Scientist: The target is the bacterial nucleoid-associated protein GTN53_24590: MAKMPNMNQIMKMAQDMSRKMEEQMDAIEVEGNAGGGMVKVTMNGHKNVLGVEISKEVVDPEDIEMLQDLVTAAVNDALAKVDEQMKDSVGLPGGLPGMPDGFPFPGM

The starting binder is an antibody Fv: VH: EVQLVESGGGLVQPGGSLRLSCAASGFTSNYYIMHWVRQAPGKGLEWVASILAKNLKTSYADSVKGRFTISADTSKNTAYLQMNSLRAEDTAVYYCARLEFPTRGNLHDRFYWGQGTLVTVSS VL: DIQMTQSPSSLSASVGDRVTITCRASQSTSLNVAWYQQKPGKAPKLLIYSTTILDSGVPSRFSGSRSGTDFTLTISSLQPEDFATYYCQQSSELPLTFGQGTKVEIK

Co-folded model of the target and the binder:
């Protein structure tokens, strides 16, 4: 009685997990924030920036460096939140939905 | 080393006025929001007012709107809270709390607090 | 407005105990959540900012974490000097809002 999956079954499992991971990452949406809300960045699980909101109060043509620092901080805040939410997903039994414990992520 | 020192608290009768000051020292950035946060005796923390140092834009809690005015003199590194038409429920320790904007050296919002000044509104 | 609902309101624990305090935001926030310790007659002292970052000089037994809208302060091994009231605070938007506080008493 064969108890080992064949190569086609392994590849299909990997493809199914990759697709579910992509769907999970698409569903994640977070907001990064800096300067007490003066700059906000919206980001998805793929770490694509979906939008940037900048309050007029922090836009000064004579001081672009402040705005650059605020945008940098807001992006980094969003990136950290995406990473933390990915840890929440992976921290479930079996990691991402439908993924067995210890099964390596394809494409990481 | 940074420091915030509140002053101007005291005993005042209902309907009276008082002006609080928050003197800042040791800060090297002009990019911050100054907040006033109060704590009634035995109670939690309540946000009162904010001012953005860059353009002096202000915000107020509904409970104080129309009675309190936050202002700042950035050349003196000092923020103020003018409190008019004081009520017994305004009795609290008033803290200034400074939100420093991110910089290359610390890319996170971070609060600094003063030690507070007591305002007592009593007949 | 973002409401921060803190629990428990008080607790008693022994030296060496692990203590956990939770603060739930009424809606999604950024990671701009801070934890403060306050002793009687003193100003709030910053422990943790940006959800997980330990402020300078704060003992490593303090830590912060998040799961969804639940933010947690943990003291891994309670010490006698940790008797205080603890507050969470969000600064993603005005009004700034605080949890109601958790009084920690040492048995």
């Amino acid at each position: 009685m064969a108890k080992m999956p064949n190569m086609n079954q392994i590849m299909k499992m990997a493809q199914d997990m990759s697709r579910k991971m992509e769907e999970q990452m698409d569903a994640i949406e977070v907001e990064g924030n800096a300067g007490g809300g003066m700059v906000k960045v919206t980001m998805n699980g793929h770490k694509n920036v979906l939008g940037v909101e900048i309050s007029k109060e922090v836009v000064d043509p004579e001081d672009i460096e402040m705005l650059q620092d605020l945008v940098t901080a807001a992006v980094n805040d969003a990136l950290a939140k995406v990473d933390e939410q990915m840890k929440d997903s992976v921290g479930l039994p079996g990691g991402l939905p439908g993924m067995p414990d210890g099964f390596p992520f394809p494409g990481m | 080393e940074v420091q915030l020192v509140e002053s101007g608290g005291g005993l005042v009768q209902p309907g009276g006025s008082l002006r609080l000051s928050c003197a800042a020292s040791g800060f090297t950035s002009n990019y911050y929001i100054m907040h006033w946060v109060r704590q009634a005796p035995g109670k939690g923390l309540e946000w009162v007012a904010s001012i953005l140092a860059k353009n002096l834009k202000t915000s107020y809690a509904d409970s104080v709107k129309g009675r309190f005015t936050i202002s700042a003199d950035t050349s003196k590194n000092t923020a103020y809270l003018q409190m008019n038409s004081l009520r017994a429920e305004d009795t609290a320790v008033y803290y200034c709390a400074r939100l420093e904007f991110p910089t290359r050296g610390n890319l996170h919002d971070r609060f600094y607090w003063g030690q507070g000044t007591l305002v007592t509104v009593s007949s | 407005d973002i409401q921060m609902t803190q629990s428990p309101s008080s607790l008693s624990a022994s030296v060496g105990d692990r203590v956990t305090i939770t603060c739930r935001a009424s809606q999604s926030t950024s990671l701009n959540v801070a934890w403060y310790q306050q002793k009687p007659g003193k100003a709030p002292k910053l422990l943790i900012y940006s959800t997980t970052i330990l402020d300078s000089g704060v003992p490593s037994r303090f830590s912060g974490s998040r799961s969804g809208t639940d933010f947690t302060l943990t003291i891994s091994s309670l010490q006698p000097e940790d008797f205080a009231t603890y507050y969470c605070q969000q600064s993603s938007e005005l009004p700034l809002t605080f949890g109601q506080g958790t009084k920690v008493e040492i048995k």

Where do they meet?

Colleague: The heavy chain covers a target loop, G35 to G37, and hydrophobic M66, L70 and A73, bordered by acidic E57, D60, D63 and D69. The light chain lies near N33 and K81. Numbering is sequential along each chain, and residues not marked heavy or light are the target's. All structures and outcomes here are predicted, with nothing measured.

Scientist: Light L31 rests against A80 and K81. Is the light L31N mutant predicted to bind more strongly?

Colleague: No, it appears comparable. Asparagine only grazes D77, A80 and K81, so leucine's packing seems dispensable. The starting sequence remains the working design.

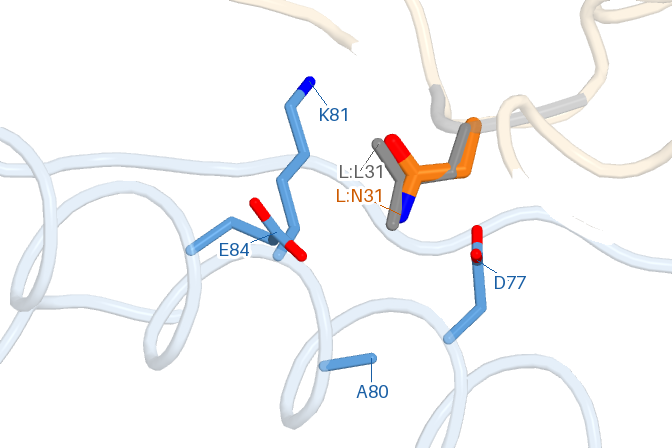
Light L31N near target D77, A80, K81 and E84, with the old side chain gray, the new one orange and target residues blue. Dashes in these pictures mark polar contacts in a single prediction; a bond that most other predictions lack is treated as absent in the text.

Scientist: Heavy Y31 hydrogen-bonds to D63 and touches M66, while light S30 meets N33. How does heavy Y31F/light S30A affect recognition?

Colleague: Predicted recognition suffers, and the mutant cannot be placed reliably. Each change removes a hydroxyl, and either loss could be responsible.

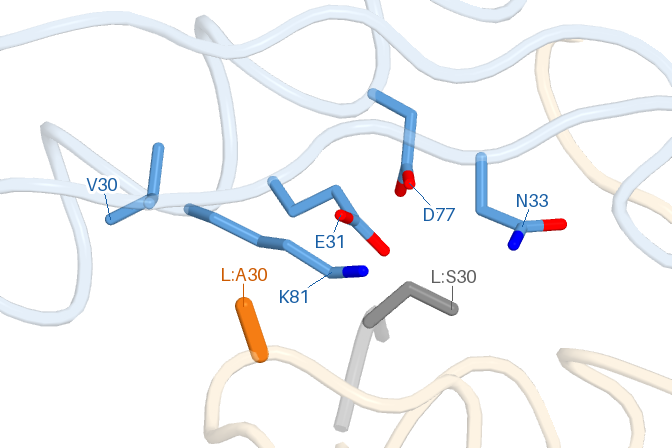
Light S30A near target E31, N33 and K81.

Scientist: Heavy D109 lies against A34 and G35, hydrogen-bonding to the backbone of G35 and G36. Light T52 has no lasting contact. Does heavy D109G/light T52S gain or lose affinity?

Colleague: It loses predicted affinity, with no dependable pose. Losing the hold on the glycine loop is the likelier cause, though neither change is isolated.

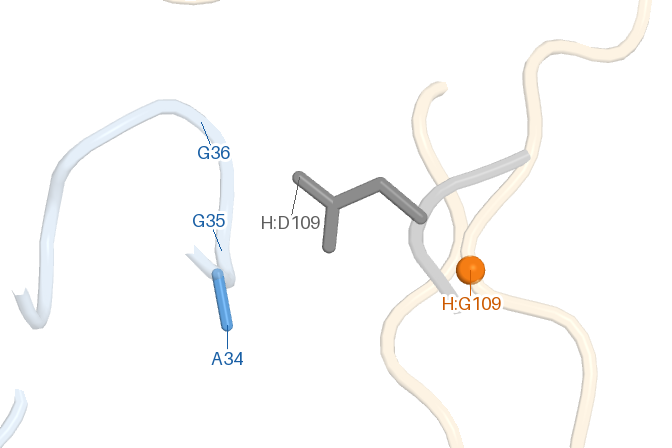
Heavy D109G, overlaid on the earlier design's pose, beside target A34, G35 and G36.

Scientist: Heavy I33 just brushes G35, G36 and M38. Which way, if any, would heavy I33K move binding?

Colleague: Upward, by prediction, so this becomes the working design. The lysine only skims M38. Elsewhere, heavy K54 gains a salt bridge to D63, light S30 shifts from N33 to E31, and light S28 and light T29 lose hydrogen bonds to K81. Added positive charge may suit this acidic surface.

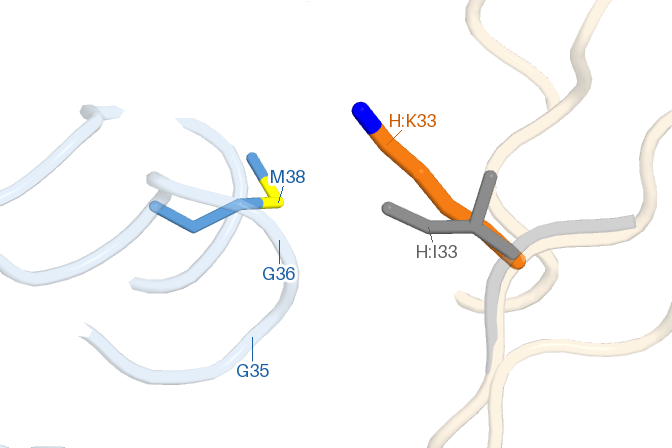
Heavy I33K beside target G35, G36 and M38.

Scientist: Heavy P102 sits against L70 and A73, and heavy T103 grazes D69. How would you characterise heavy P102L/T103Y?

Colleague: Greatly impaired binding is predicted, and no clear pose emerges. Larger side chains may crowd the helix, or the binder's loop may need proline's rigidity.

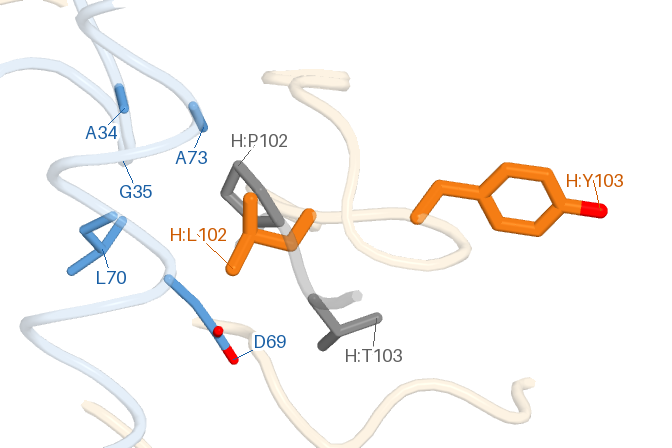
Heavy P102L/T103Y near target D69, L70 and A73.

Scientist: Heavy P102G/light L31G replaces that same proline and a leucine that now only brushes K81. Keep or toss?

Colleague: Toss; modelled binding worsens. Heavy G102 loses L70 and scarcely reaches A73, light G31 still brushes K81, and heavy Y31 moves from D63 to D69. Lost proline packing is a plausible cause, but both glycines could loosen their loops.

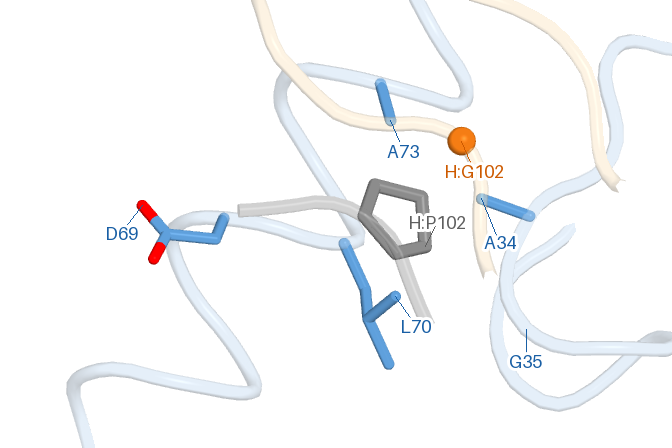
Heavy P102G near target D69, L70 and A73.

Scientist: Heavy F101 nestles among G35, M38, M66 and L70. Is heavy F101Y predicted to bind more strongly?

Colleague: No, it appears to bind far more weakly, with no trustworthy pose. The only addition is a hydroxyl, which suggests this largely nonpolar pocket lacks either room or a hydrogen-bond partner for it.

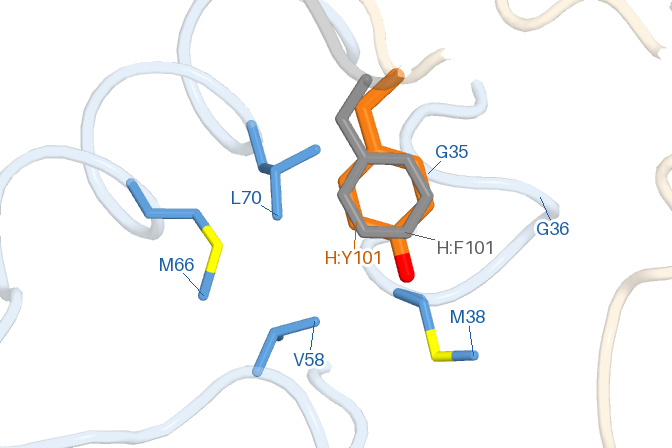
Heavy F101Y among target G35, M38, M66 and L70.

Scientist: Light S92 hydrogen-bonds through its backbone to N33. What does light S92D do to recognition?

Colleague: Predicted recognition improves, and the change joins the working design. Aspartate keeps the backbone bond and adds packing against N33, while heavy K33 settles against M38. That closer fit may explain the gain.

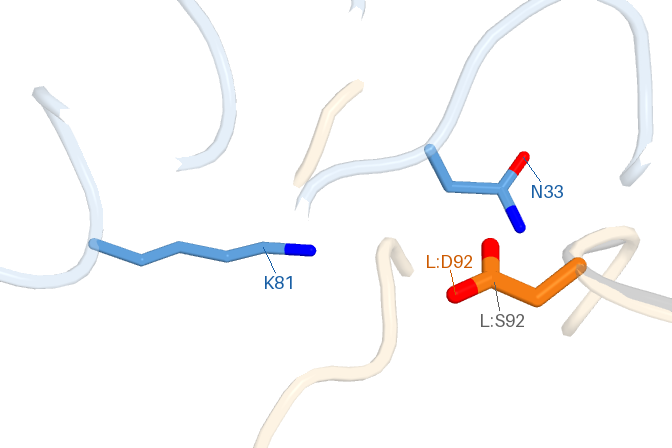
Light S92D near target N33 and K81.

Scientist: Heavy K57 forms a salt bridge with target E57, and heavy D109 holds the glycine loop. Does heavy K57R/D109F gain or lose affinity?

Colleague: It is expected to lose a great deal, and its placement is uncertain. Phenylalanine cannot replace aspartate's side-chain hydrogen bonds. That again points to heavy D109, although the arginine may contribute.

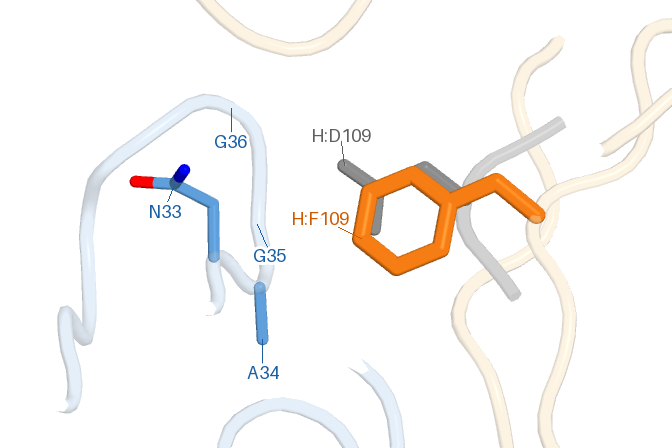
Heavy D109F beside target N33, A34, G35 and G36.

Scientist: Heavy Y31 still contacts D63 and M66, and light T29 skims Q85. Where would heavy Y31R/light T29S move binding?

Colleague: Upward in the predictions, so both enter the working design. Heavy R31 forms salt bridges with D63, E65 and D69 while retaining M66, and light S29 still skims Q85. Charge pairing is a tempting explanation, but this double mutant cannot assign the credit.

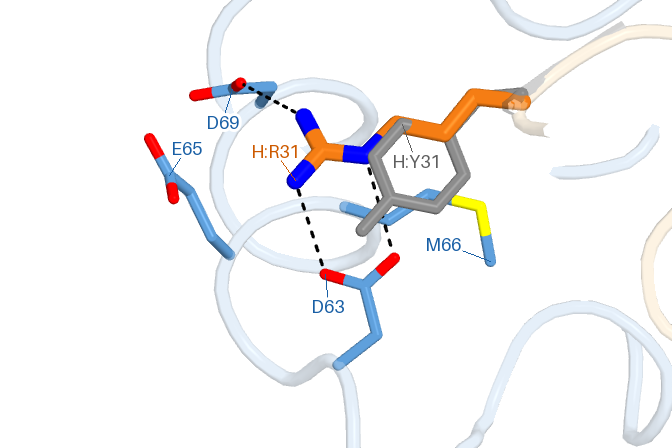
Heavy Y31R among target D63, E65, M66 and D69.

Scientist: Heavy L52 now leans on M38 and E57. What is the binding outcome of heavy L52H?

Colleague: Impaired binding, as modelled. Histidine touches the same residues, but heavy K54 loses packing against D60 and D63. The polar ring may unsettle its loop, and a new salt bridge from heavy K33 to E57 apparently does not compensate.

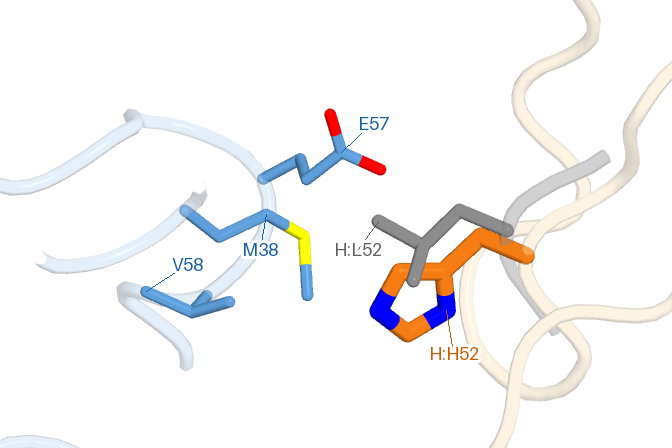
Heavy L52H beside target M38, E57 and V58.

Scientist: Light N32 hydrogen-bonds to D77 and K81. Light N32D: keep or toss?

Colleague: Either; predicted binding is about the same, so the working design stands. Aspartate pairs with K81 but sits near negative D77, and the attraction and repulsion may cancel.

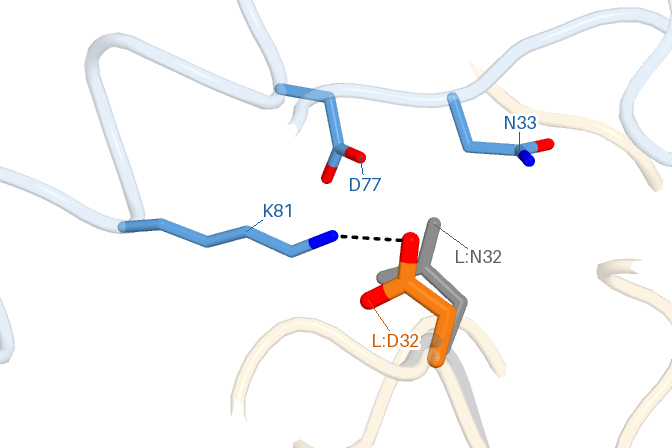
Light N32D near target N33, D77 and K81.

Scientist: Heavy N55 rests on E57. Is heavy N55T predicted to bind more strongly?

Colleague: No, it appears comparable, and asparagine stays. Threonine also rests on E57, so either small polar residue seems adequate.

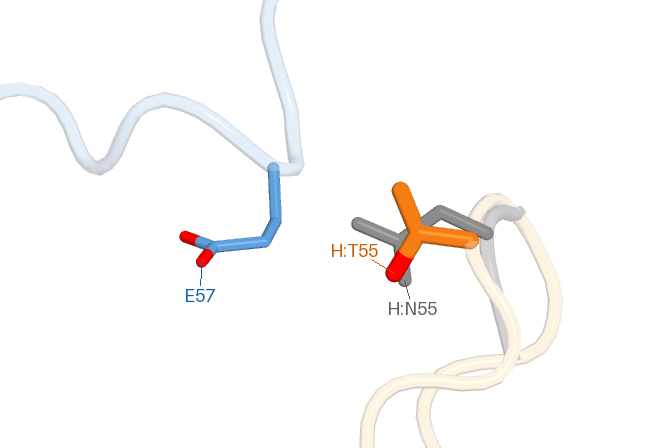
Heavy N55T beside target E57.

Scientist: Heavy K54 forms salt bridges with D60 and D63 and touches M66. Can you explain how heavy K54D affects recognition?

Colleague: Computed recognition looks essentially the same, and lysine stays. Aspartate faces like charges at D60 and D63, while heavy N55 gains a hydrogen bond to the E57 backbone and heavy L107 meets N76. The contacts do not readily explain this tolerance.

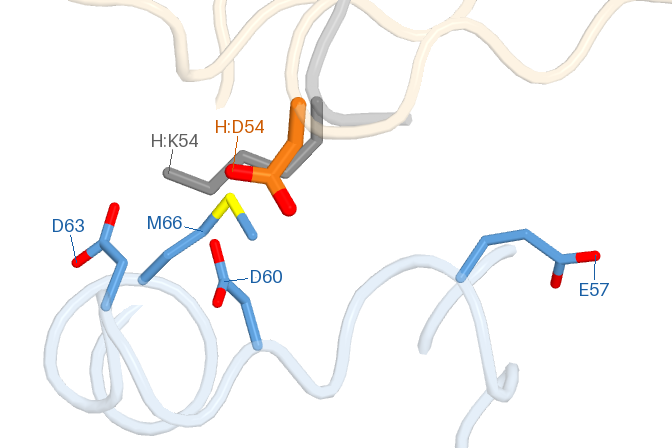
Heavy K54D near target E57, D60, D63 and M66.

Scientist: Light L31 still only brushes K81. Does light L31D gain or lose affinity against the working design?

Colleague: Predicted affinity falls sharply, despite a new salt bridge to K81. Light S30 loses its hydrogen bonds to E31 and K81. Since asparagine is tolerated in the starting design, the negative charge may be what disturbs this loop.

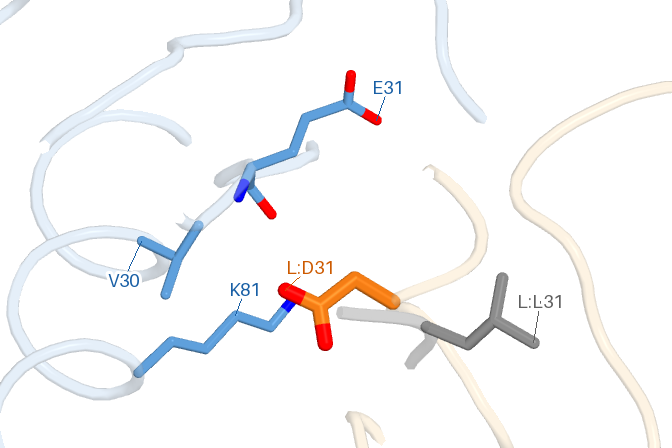
Light L31D near target V30, E31 and K81.

Scientist: Heavy R31 pairs with D63, E65 and D69 and touches M66. In what direction would the reversion, heavy R31Y, move binding?

Colleague: Predicted binding stays about level, and arginine remains. Tyrosine recovers its hydrogen bond to D63 and keeps M66, while heavy K33 and heavy F101 regain M38. Arginine's salt bridges therefore seem optional, and light T29S may have a part in the earlier gain, though its contacts do not show how.

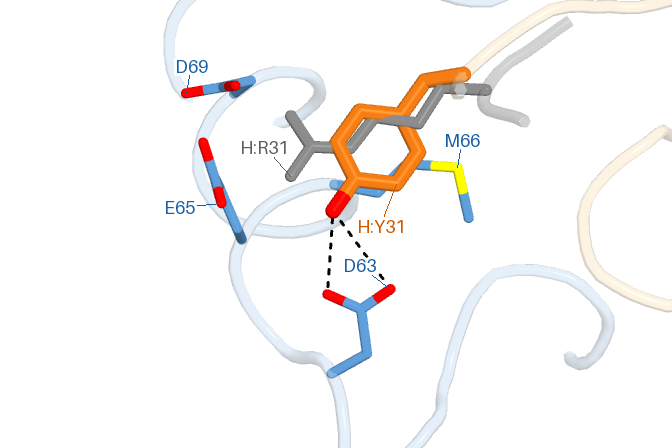
Heavy R31Y among target D63, E65, M66 and D69.

Scientist: Which design is best overall?

Colleague: The one carrying heavy Y31R/I33K and light T29S/S92D, predicted to bind far better than the start, with a confidently modelled interface: VH: EVQLVESGGGLVQPGGSLRLSCAASGFTSNRYKMHWVRQAPGKGLEWVASILAKNLKTSYADSVKGRFTISADTSKNTAYLQMNSLRAEDTAVYYCARLEFPTRGNLHDRFYWGQGTLVTVSS VL: DIQMTQSPSSLSASVGDRVTITCRASQSSSLNVAWYQQKPGKAPKLLIYSTTILDSGVPSRFSGSRSGTDFTLTISSLQPEDFATYYCQQSDELPLTFGQGTKVEIK

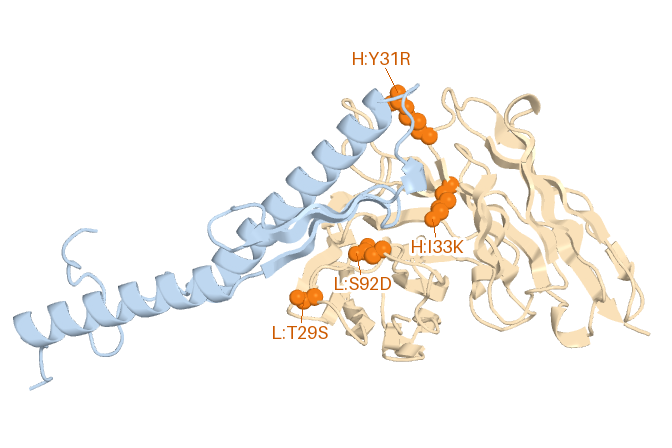
The final complex, with the target pale blue, the binder pale orange and side chains that differ from the start as orange spheres.

Scientist: So what does this target want from a binder?

Colleague: The predictions favor a nonpolar centre, with phenylalanine at heavy 101 against M66 and L70, and leucine over histidine at heavy 52. Proline at heavy 102 against the helix and aspartate at heavy 109 on the glycine loop also look important, though that evidence comes from double mutants.

Around the centre, they favor lysine at heavy 33, aspartate at light 92 against N33, and either arginine or tyrosine at heavy 31 to reach D63 and M66. Heavy 54, heavy 55 and light 32 tolerate the alternatives tried.

They disfavor a hydroxyl on the heavy 101 ring, aspartate at light 31, and probably bulky or glycine replacements at heavy 102 and heavy 109. An extra salt bridge alone is a poor guide to predicted binding here, so preserve the central packing and nearby hydrogen bonds first.